# A minibinder against an SseB-domain protein from Tumebacillus

A phenylalanine on a β-strand stands at the center of this site, with a glutamate and a valine following it. The target is an SseB protein N-terminal domain-containing protein from Tumebacillus, and the binder has 74 residues. All structures and outcomes here come from computational prediction of the interface, not from measurement.

Target: MEGGCRLDESHEHVVVPLDQALLQAQQDPKLEPHFYRQLFQSNLYVLGHIESARIEEDGTVCPSDNSTIYLTHFEVGGETVLPVFSASDHLRSLFDAEPTCILLRATNIFASATPDVKIVLNPGTAVGKAFTHADIQTYLNGSD

Starting binder: SPLELRIYRRRGRIRLVVVREGEEYELSPDEEPEELSPEEAQRELGMSLEALVRMFGPFDEALREVLRQLRRAR

Modelled complex:
Amino acid sequence: MEGGCRLDESHEHVVVPLDQALLQAQQDPKLEPHFYRQLFQSNLYVLGHIESARIEEDGTVCPSDNSTIYLTHFEVGGETVLPVFSASDHLRSLFDAEPTCILLRATNIFASATPDVKIVLNPGTAVGKAFTHADIQTYLNGSD
Amino acid sequence: SPLELRIYRRRGRIRLVVVREGEEYELSPDEEPEELSPEEAQRELGMSLEALVRMFGPFDEALREVLRQLRRAR
């Protein structure tokens, strides 16, 4: 129950604490380091699949230590975009059916991004943010 | 002039290409991407074409125009 609620504010899209931290940082730049700290402590949902490759003697396929994770990237306007979501609610708002997704540590996602990849948090929502390689390097290196 | 959204899949990547009717989009033979029909894309991604355009429209002016055309048709 929100007292003093403003009509049609972006707070309607807040599902998890990271979403609120983003909105606060947008209103007050001094809170940006707090947002990034929360971001890098978070797990994010990503479209993708896991490729497992151990076959037992009886033909059973088992997960292995060398499992490979493949993340779905989108190529749009000459840029490569990797969408990530702070909550499954944000991902489900874009789908007609239950999507297959993987929950991964944000630091692993951001550290693995090549310079040409733009990571976009919660695309299509009021709590979304796009990150360039420069943004990623600035805060990932300074997360300490 | 109407715009067409084409969706390609190549090695786990989804490429969204906006093509104006009468213009050609050349694919490199080395890429060999698989074009997906709208129905195939929705089945594989679990997303409608409108959702795809809405998700990435802020990043590409051509997709923004596709979104405008989709909304006018409704």

The binder's second strand pairs with the target's strand through backbone hydrogen bonds from Ile14 and Leu16 to target His73 and Glu75. Binder Arg13 and Arg15 form salt bridges with Glu75. Alongside, the binder's second helix covers target Phe74, Val76, Val81, Leu94 and Val120.

Each step alters the incumbent, the best design so far, and is compared with it. Substituted residues always belong to the binder, and the partners they contact to the target.

## Step 1: Arg15Tyr + Phe56Met + Phe59Tyr + Leu63Lys

What follows from changing one strand residue and three helical ones?

Prediction: A loss, with no reliable binding pose. Tyr15 cannot keep arginine's salt bridge to target Glu75, Met56 replaces the ring against Phe74, Val76 and Val81, and Tyr59 and Lys63 put polar groups where the binder met Val120 and Val76. Any of these could contribute.

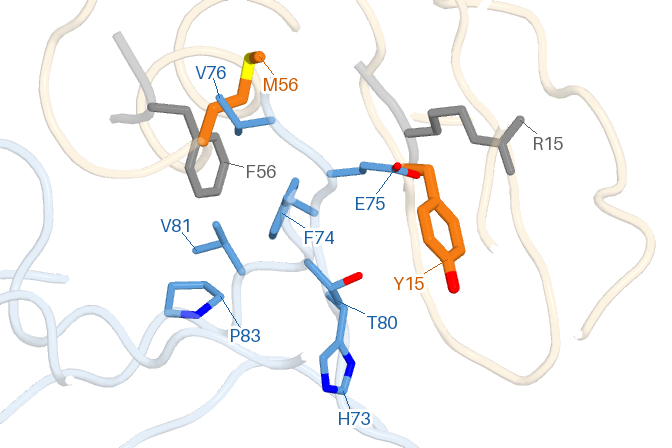
Phe56Met and Arg15Tyr near target Phe74, Glu75 and Val76, with old side chains gray, new ones orange and target residues blue. The close-ups each come from a single predicted structure, whose polar contacts are dashed; the description keeps to bonds found in a majority of the models.

## Step 2: Ala51Gly

Does this methyl group in the second helix matter?

Prediction: Essentially no change, so the incumbent stays. Contact with target Leu94 fades at position 51, but binder Arg54 now leans on that leucine, perhaps compensating.

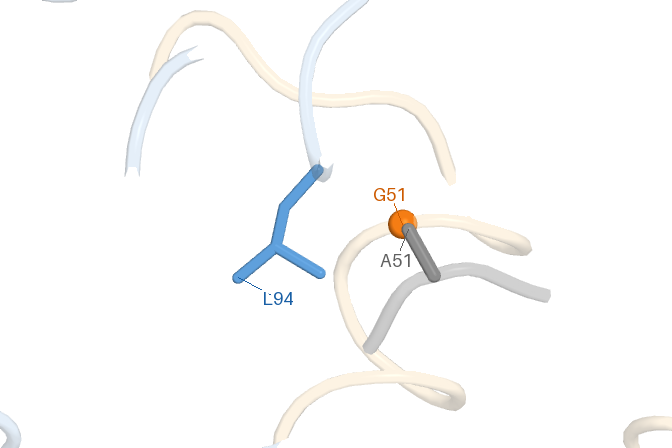
Ala51Gly beside target Leu94.

## Step 3: Arg10His + Leu16Ile

How does the binder take a substitution in each of its first two strands?

Prediction: The variant is level with the incumbent and is not kept. Ile16 retains leucine's backbone bond to target Glu75 and its nonpolar contact with Val76. Neither residue at position 10 engages the target consistently.

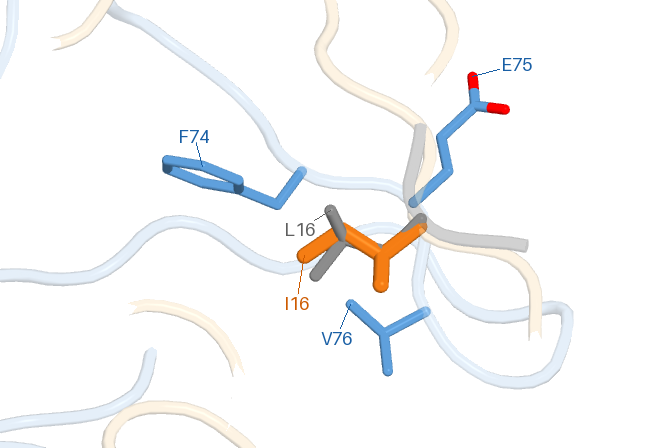
Leu16Ile with target Phe74, Glu75 and Val76.

## Step 4: Arg15Met + Gly46Ala

What happens when a strand arginine becomes neutral and a loop glycine acquires a methyl?

Prediction: Neither gain nor loss, and the incumbent stands. Met15 still lies against target Glu75, without the salt bridge. Ala46 keeps the backbone bond to Asp96 and also reaches Pro99. The bridge may be dispensable, or the effects may cancel.

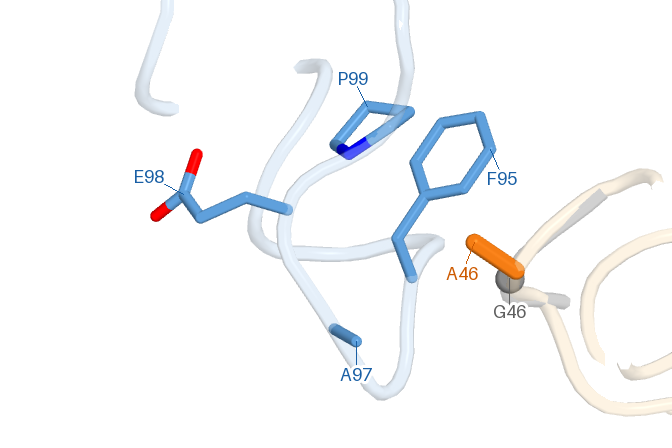
Gly46Ala near target Phe95 and Pro99.

## Step 5: Val18Pro

What does proline do further along the pairing strand?

Prediction: A large gain, making this the incumbent. Neither valine nor proline has a lasting target contact, so the effect appears indirect. Binder Arg10 gains a salt bridge to target Glu75, and Arg13 settles against Glu75 and hydrogen-bonds to Thr80, while Asp60 leaves Val76. Proline restricts the backbone and may hold the strand in a shape suited to pairing.

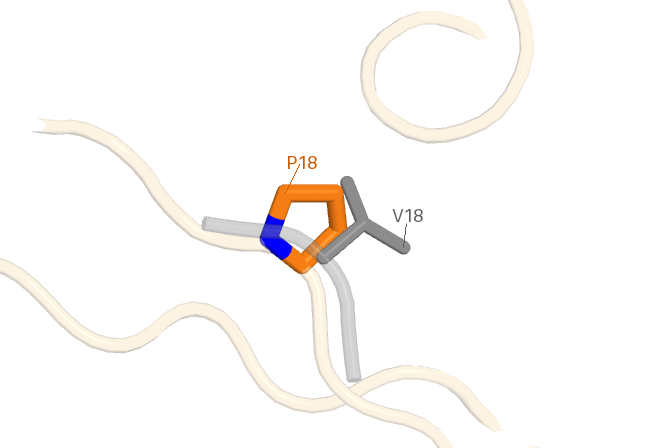
Val18Pro, with no target residue close enough to draw.

## Step 6: Arg10His + Arg13Lys + Gln42Glu + Phe59Leu

How do three polar swaps and a smaller hydrophobic residue fare together?

Prediction: They bring a gain, and all four are carried forward. His10 gives up the bridge to target Glu75, but Lys13 forms one, whereas the incumbent's Arg13 paired with Asp116. Lysine also keeps the contacts with His73 and Thr80. Leu59 holds Val81 but lets go of Val120, binder Asp60 returns to Val76, and position 42 stays off the interface. No single substitution can be credited.

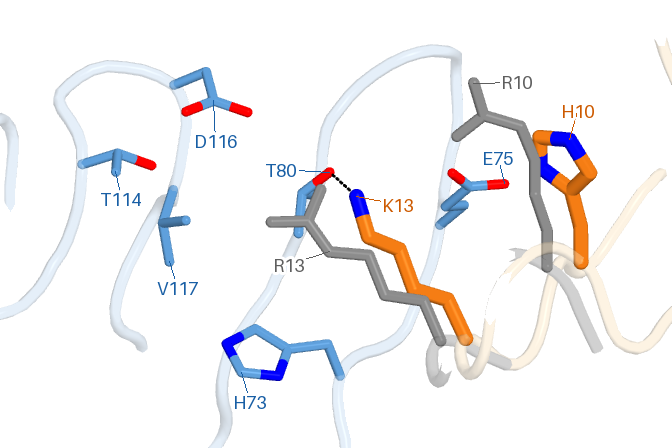
Arg13Lys and Arg10His near target His73, Glu75, Thr80 and Asp116.

## Step 7: Leu16Gln + Ala51Tyr + Phe56His + Leu59Ala

What comes of replacing four nonpolar residues?

Prediction: The loss is large, and no dependable complex emerges. His56 is more polar than the ring that covered target Phe74, Val76 and Val81, and Ala59 has less reach toward Val81. Tyr51 adds bulk beside Leu94, while Gln16 could in principle keep its backbone bond to Glu75. Poorer hydrophobic coverage is a plausible cause.

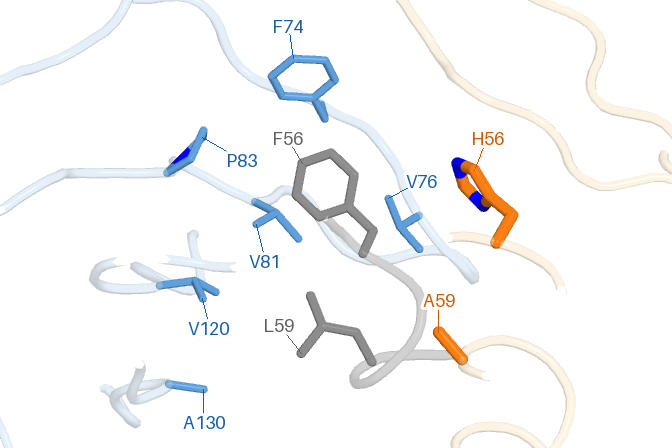
Phe56His and Leu59Ala, laid onto the incumbent's pose, near target Phe74, Val76 and Val81.

## Step 8: Gly46Trp + Ala51Asn + Arg54Ser + Leu59Val

How does the binder respond to changes in the second helix and the loop before it?

Prediction: A large loss, leaving the pose uncertain. Tryptophan may crowd the loop where glycine grazed target Phe95 and Asp96. Asn51 is polar beside Leu94, Ser54 shortens a marginal contact, and Val59, which meets Val81 as leucine in the incumbent, is less suited to a helix. Their shares cannot be separated.

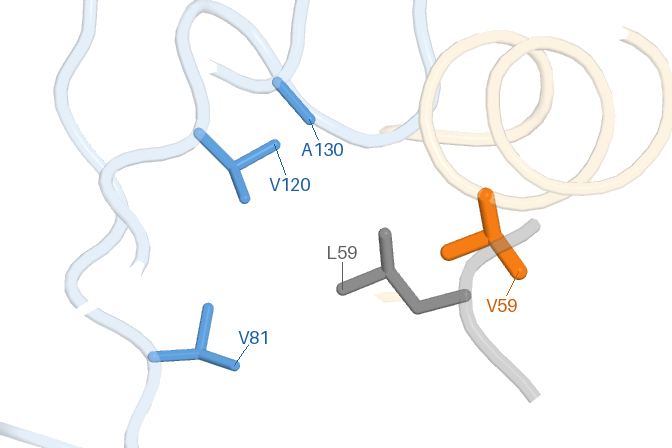
Leu59Val, laid onto the incumbent's pose, near target Val81 and Val120.

## Step 9: Lys13Thr + Ile14Leu + Ala51Pro + Met55Tyr

What if strand and helix each take two substitutions?

Prediction: Together they cause a large loss, with no trustworthy pose. Thr13 cannot form a salt bridge with target Glu75, and Leu14 reshapes a contact with Phe74. Pro51 may disrupt the helix facing Leu94, and Tyr55 may fit poorly where flexible methionine met Phe74, Leu94 and Pro123.

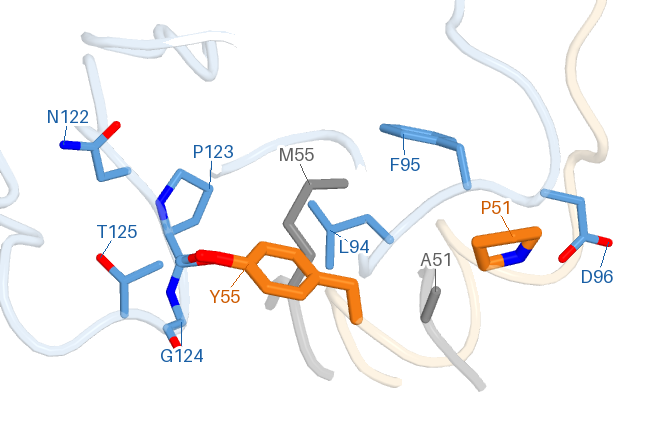
Met55Tyr and Ala51Pro near target Leu94, Phe95 and Pro123.

## Step 10: Met47Phe + Asp60Asn

What do an aromatic ring and an amide do in the loops flanking the second helix?

Prediction: A loss. Phe47 keeps methionine's contact with target Phe95 and adds Pro99 and the target's own Leu47. Binder Ala51 and Met55 also reach Phe95, and Asn60 still touches Val76. These added contacts do not explain the outcome.

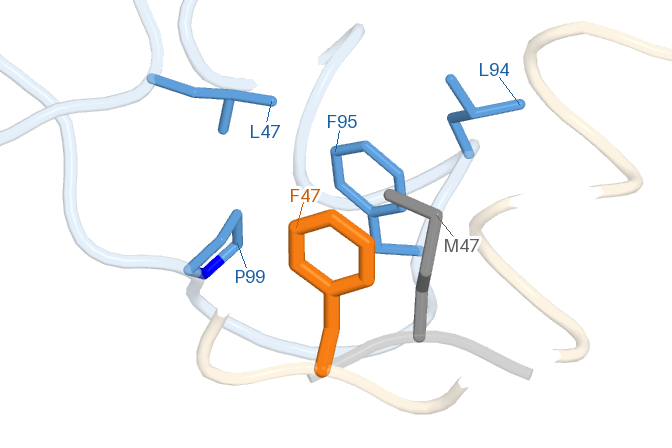
Met47Phe with target Leu47, Leu94, Phe95 and Pro99.

## Step 11: Ala51Gly

How does this substitution behave in the present incumbent?

Prediction: Again no real change, and alanine stays. Glycine only brushes target Leu94, this time with no new contact elsewhere, suggesting the methyl contributes little.

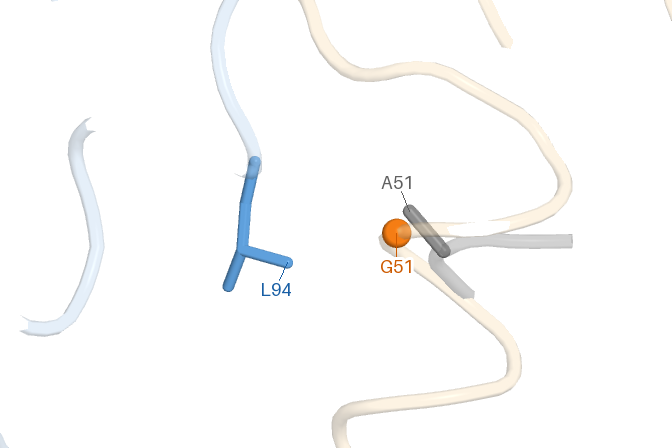
Ala51Gly next to target Leu94.

## Step 12: Met47Ile + Leu52Trp + Leu59Ala + Asp60Asn

What results from redistributing bulk along the second helix and its loops?

Prediction: A large loss results, and the binder has no reliable placement. Trp52 may be too big for leucine's spot against target Phe74, while Ala59 offers Val81 less surface. The residues that met Phe95 and Val76 change too, so the cause is unresolved.

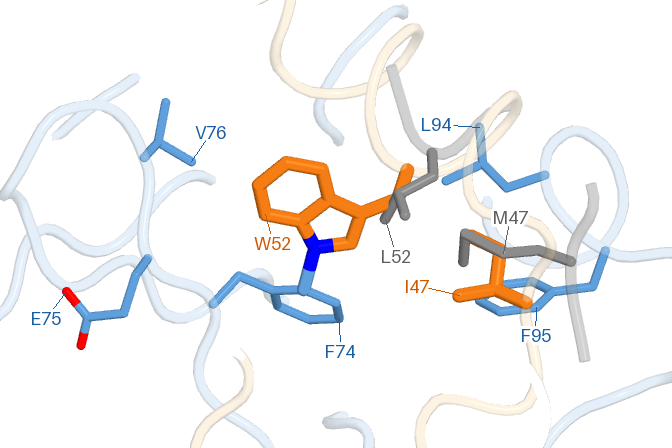
Met47Ile and Leu52Trp near target Phe74, Leu94 and Phe95.

## Step 13: His10Met + Lys13Ile + Arg15Lys + Leu45Met

How do three strand substitutions and one in the first helix play out?

Prediction: The outcome is a large loss. Ile13 touches target His73 and Phe74 but forfeits the Glu75 salt bridge and the Thr80 hydrogen bond. Lys15 keeps its bridge, Met45 still meets Phe74, and Met10 remains marginal. Position 13 is therefore the likeliest cause, though it is not isolated.

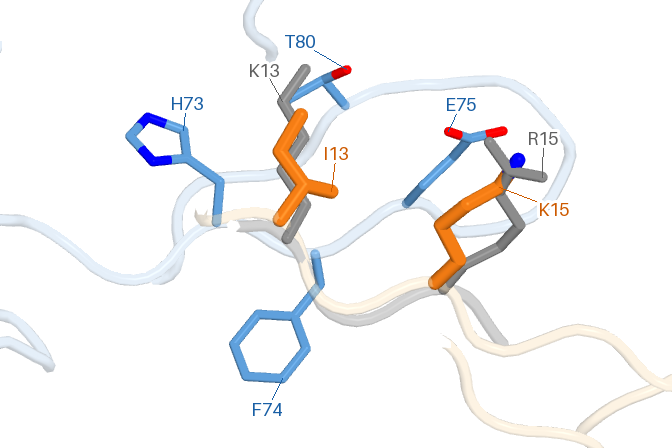
Lys13Ile and Arg15Lys with target His73, Phe74, Glu75 and Thr80.

## Step 14: Lys13Arg + Leu59Ser

What happens with arginine back on the strand and serine in the helix?

Prediction: A loss. Arg13 keeps lysine's partners and adds a bridge to target Asp116, while binder His10 gains a hydrogen bond to Glu75 and Leu16 touches Val76. Small, polar Ser59, however, loses Val81, which probably outweighs those additions.

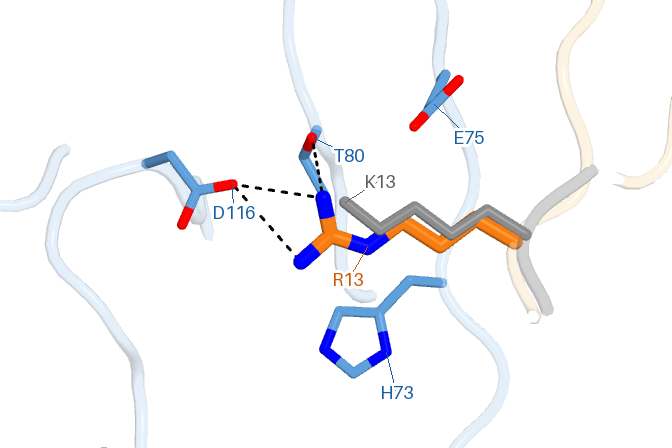
Lys13Arg with target His73, Glu75, Thr80 and Asp116.

## Step 15: Gly46Arg + Phe56Gln

How do two long polar side chains fare at these positions?

Prediction: They give a large loss and no convincing pose. Glutamine is a poor chemical match for target Phe74, Val76 and Val81, all covered by the binder's Phe56. Arginine may also strain the loop near Phe95 and Asp96.

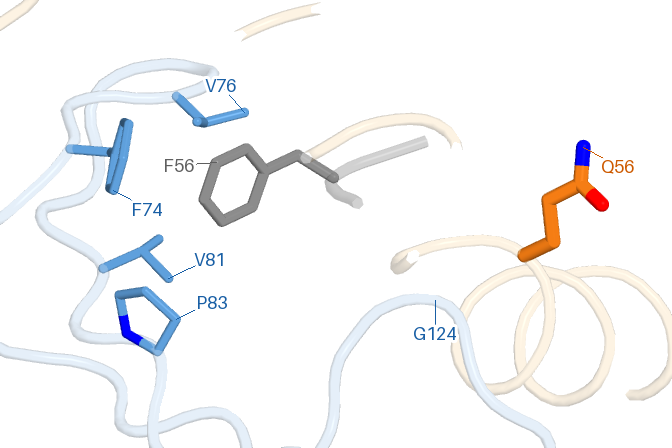
Phe56Gln, laid onto the incumbent's pose, near target Phe74, Val76 and Val81.

## Step 16: Arg54Lys + Pro58Asp

What follows from two substitutions a turn apart in the second helix?

Prediction: A gain, and the pair joins the incumbent. Arg54 grazed target Ser93, Leu94 and Gly124, Lys54 grazes only Gly124, and position 58 has no consistent partner either way. The contacts do not account for the gain. Removing proline may steady the helix, as might attraction between Lys54 and Asp58.

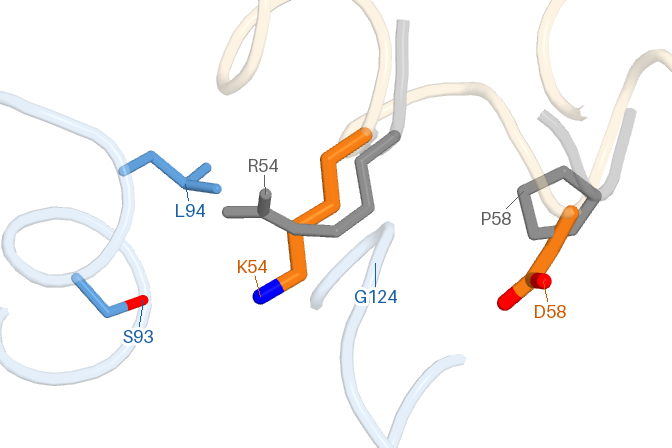
Arg54Lys and Pro58Asp near target Ser93, Leu94 and Gly124.

## Step 17: Leu45Lys

What does lysine do at this position in the first helix?

Prediction: Alone it causes a large loss, with no dependable pose. Leu45 rests against target Phe74, and a charge probably suits this nonpolar contact badly. The methionine in step 13 kept that contact.

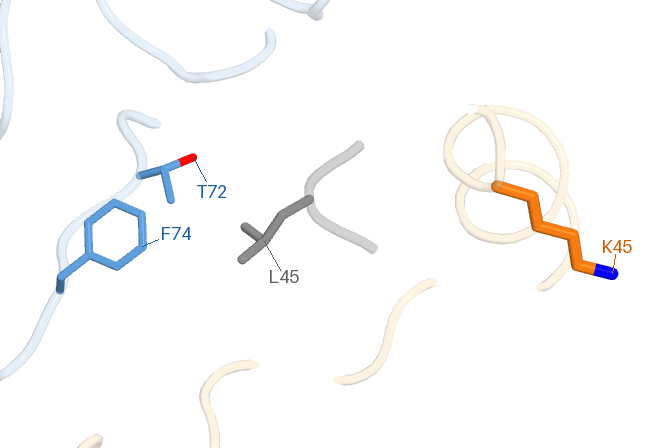
Leu45Lys, laid onto the incumbent's pose, near target Thr72 and Phe74.

## Step 18: Lys13Arg + Ala51Gly

How do these two familiar substitutions combine?

Prediction: The result is about even, so the incumbent remains. Arg13 keeps target His73 and Thr80 and moves its salt bridge from Glu75 to Asp116, while Gly51 loosens contact with Leu94. Since glycine alone was neutral, either basic residue seems acceptable, which further implicates Ser59 in step 14.

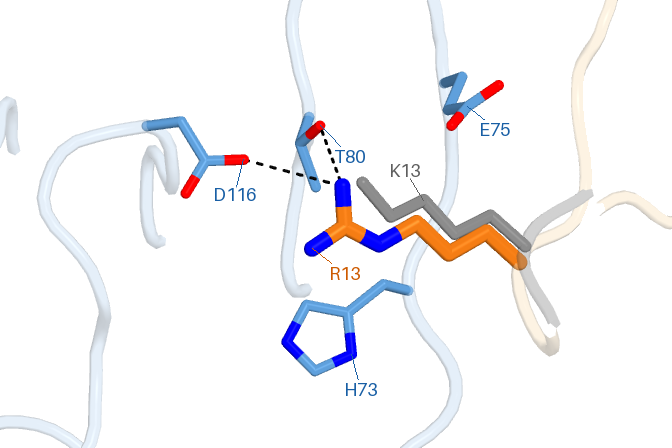
Lys13Arg among target His73, Glu75, Thr80 and Asp116.

## Step 19: Lys13Arg + Ile14Thr + Met55Gln + Asp60Val

What if that arginine comes with two polar replacements and a loop valine?

Prediction: A large loss, and the pose is unresolved. Thr14 and Gln55 both add polarity against target Phe74, and methionine also covered Pro83, Leu94 and Pro123. Val60 changes the loop beside Val76. Arg13, tolerated earlier, is the least likely cause.

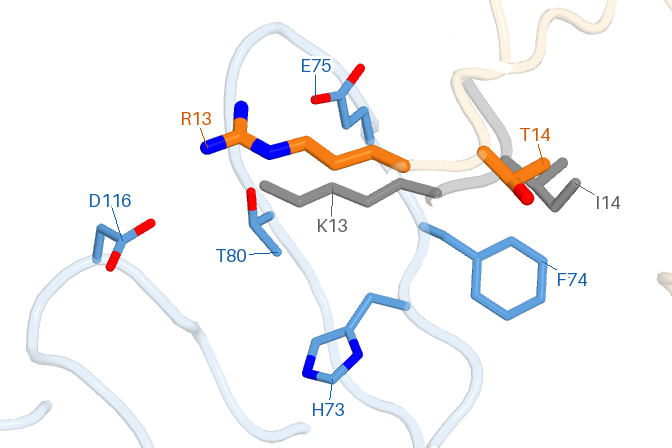
Lys13Arg and Ile14Thr, laid onto the incumbent's pose, near target His73, Phe74 and Glu75.

## The resulting design

The best design is the incumbent from step 16, carrying Arg10His + Arg13Lys + Val18Pro + Gln42Glu + Arg54Lys + Pro58Asp + Phe59Leu. It shows a large predicted gain over the start, with a confidently modelled interface.

Final binder: SPLELRIYRHRGKIRLVPVREGEEYELSPDEEPEELSPEEAERELGMSLEALVKMFGDLDEALREVLRQLRRAR

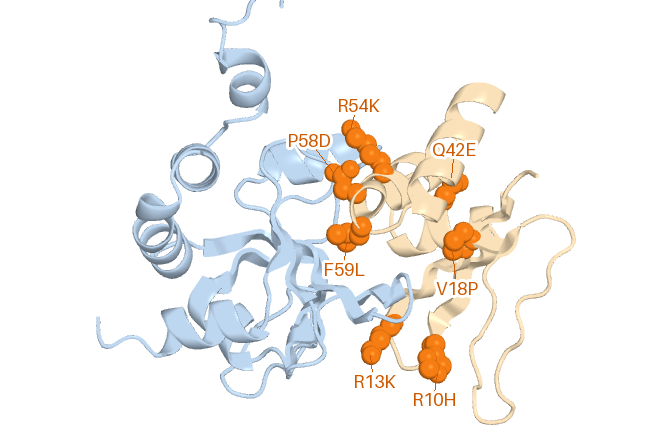
The final complex, target pale blue and binder pale orange, with side chains that differ from the start as orange spheres.

## What this target wants

The predictions favor a binder strand paired with target His73 and Glu75 through the backbone of positions 14 and 16. Lysine or arginine at 13 supplies a Thr80 hydrogen bond and a salt bridge to Glu75 or Asp116. The charge at 15 appears less important.

They also favor a nonpolar enclosure around target Phe74, built from binder Ile14, Leu45, Leu52, Met55 and Phe56. Phe56 extends it to Val76 and Val81, Leu59 to Val81 and Val120, and Met47 to Leu94 and Phe95. Position 51 accepts alanine or glycine. Away from the contacts, Pro18 brings the clearest predicted gain, and Lys54 with Asp58 helps as a pair.

The firmest thing to avoid is lysine at 45. Evidence from combined substitutions also argues against polar residues at 14, 55 and 56, small ones at 59, bulky ones at 46, 51 and 52, and an uncharged residue at 13.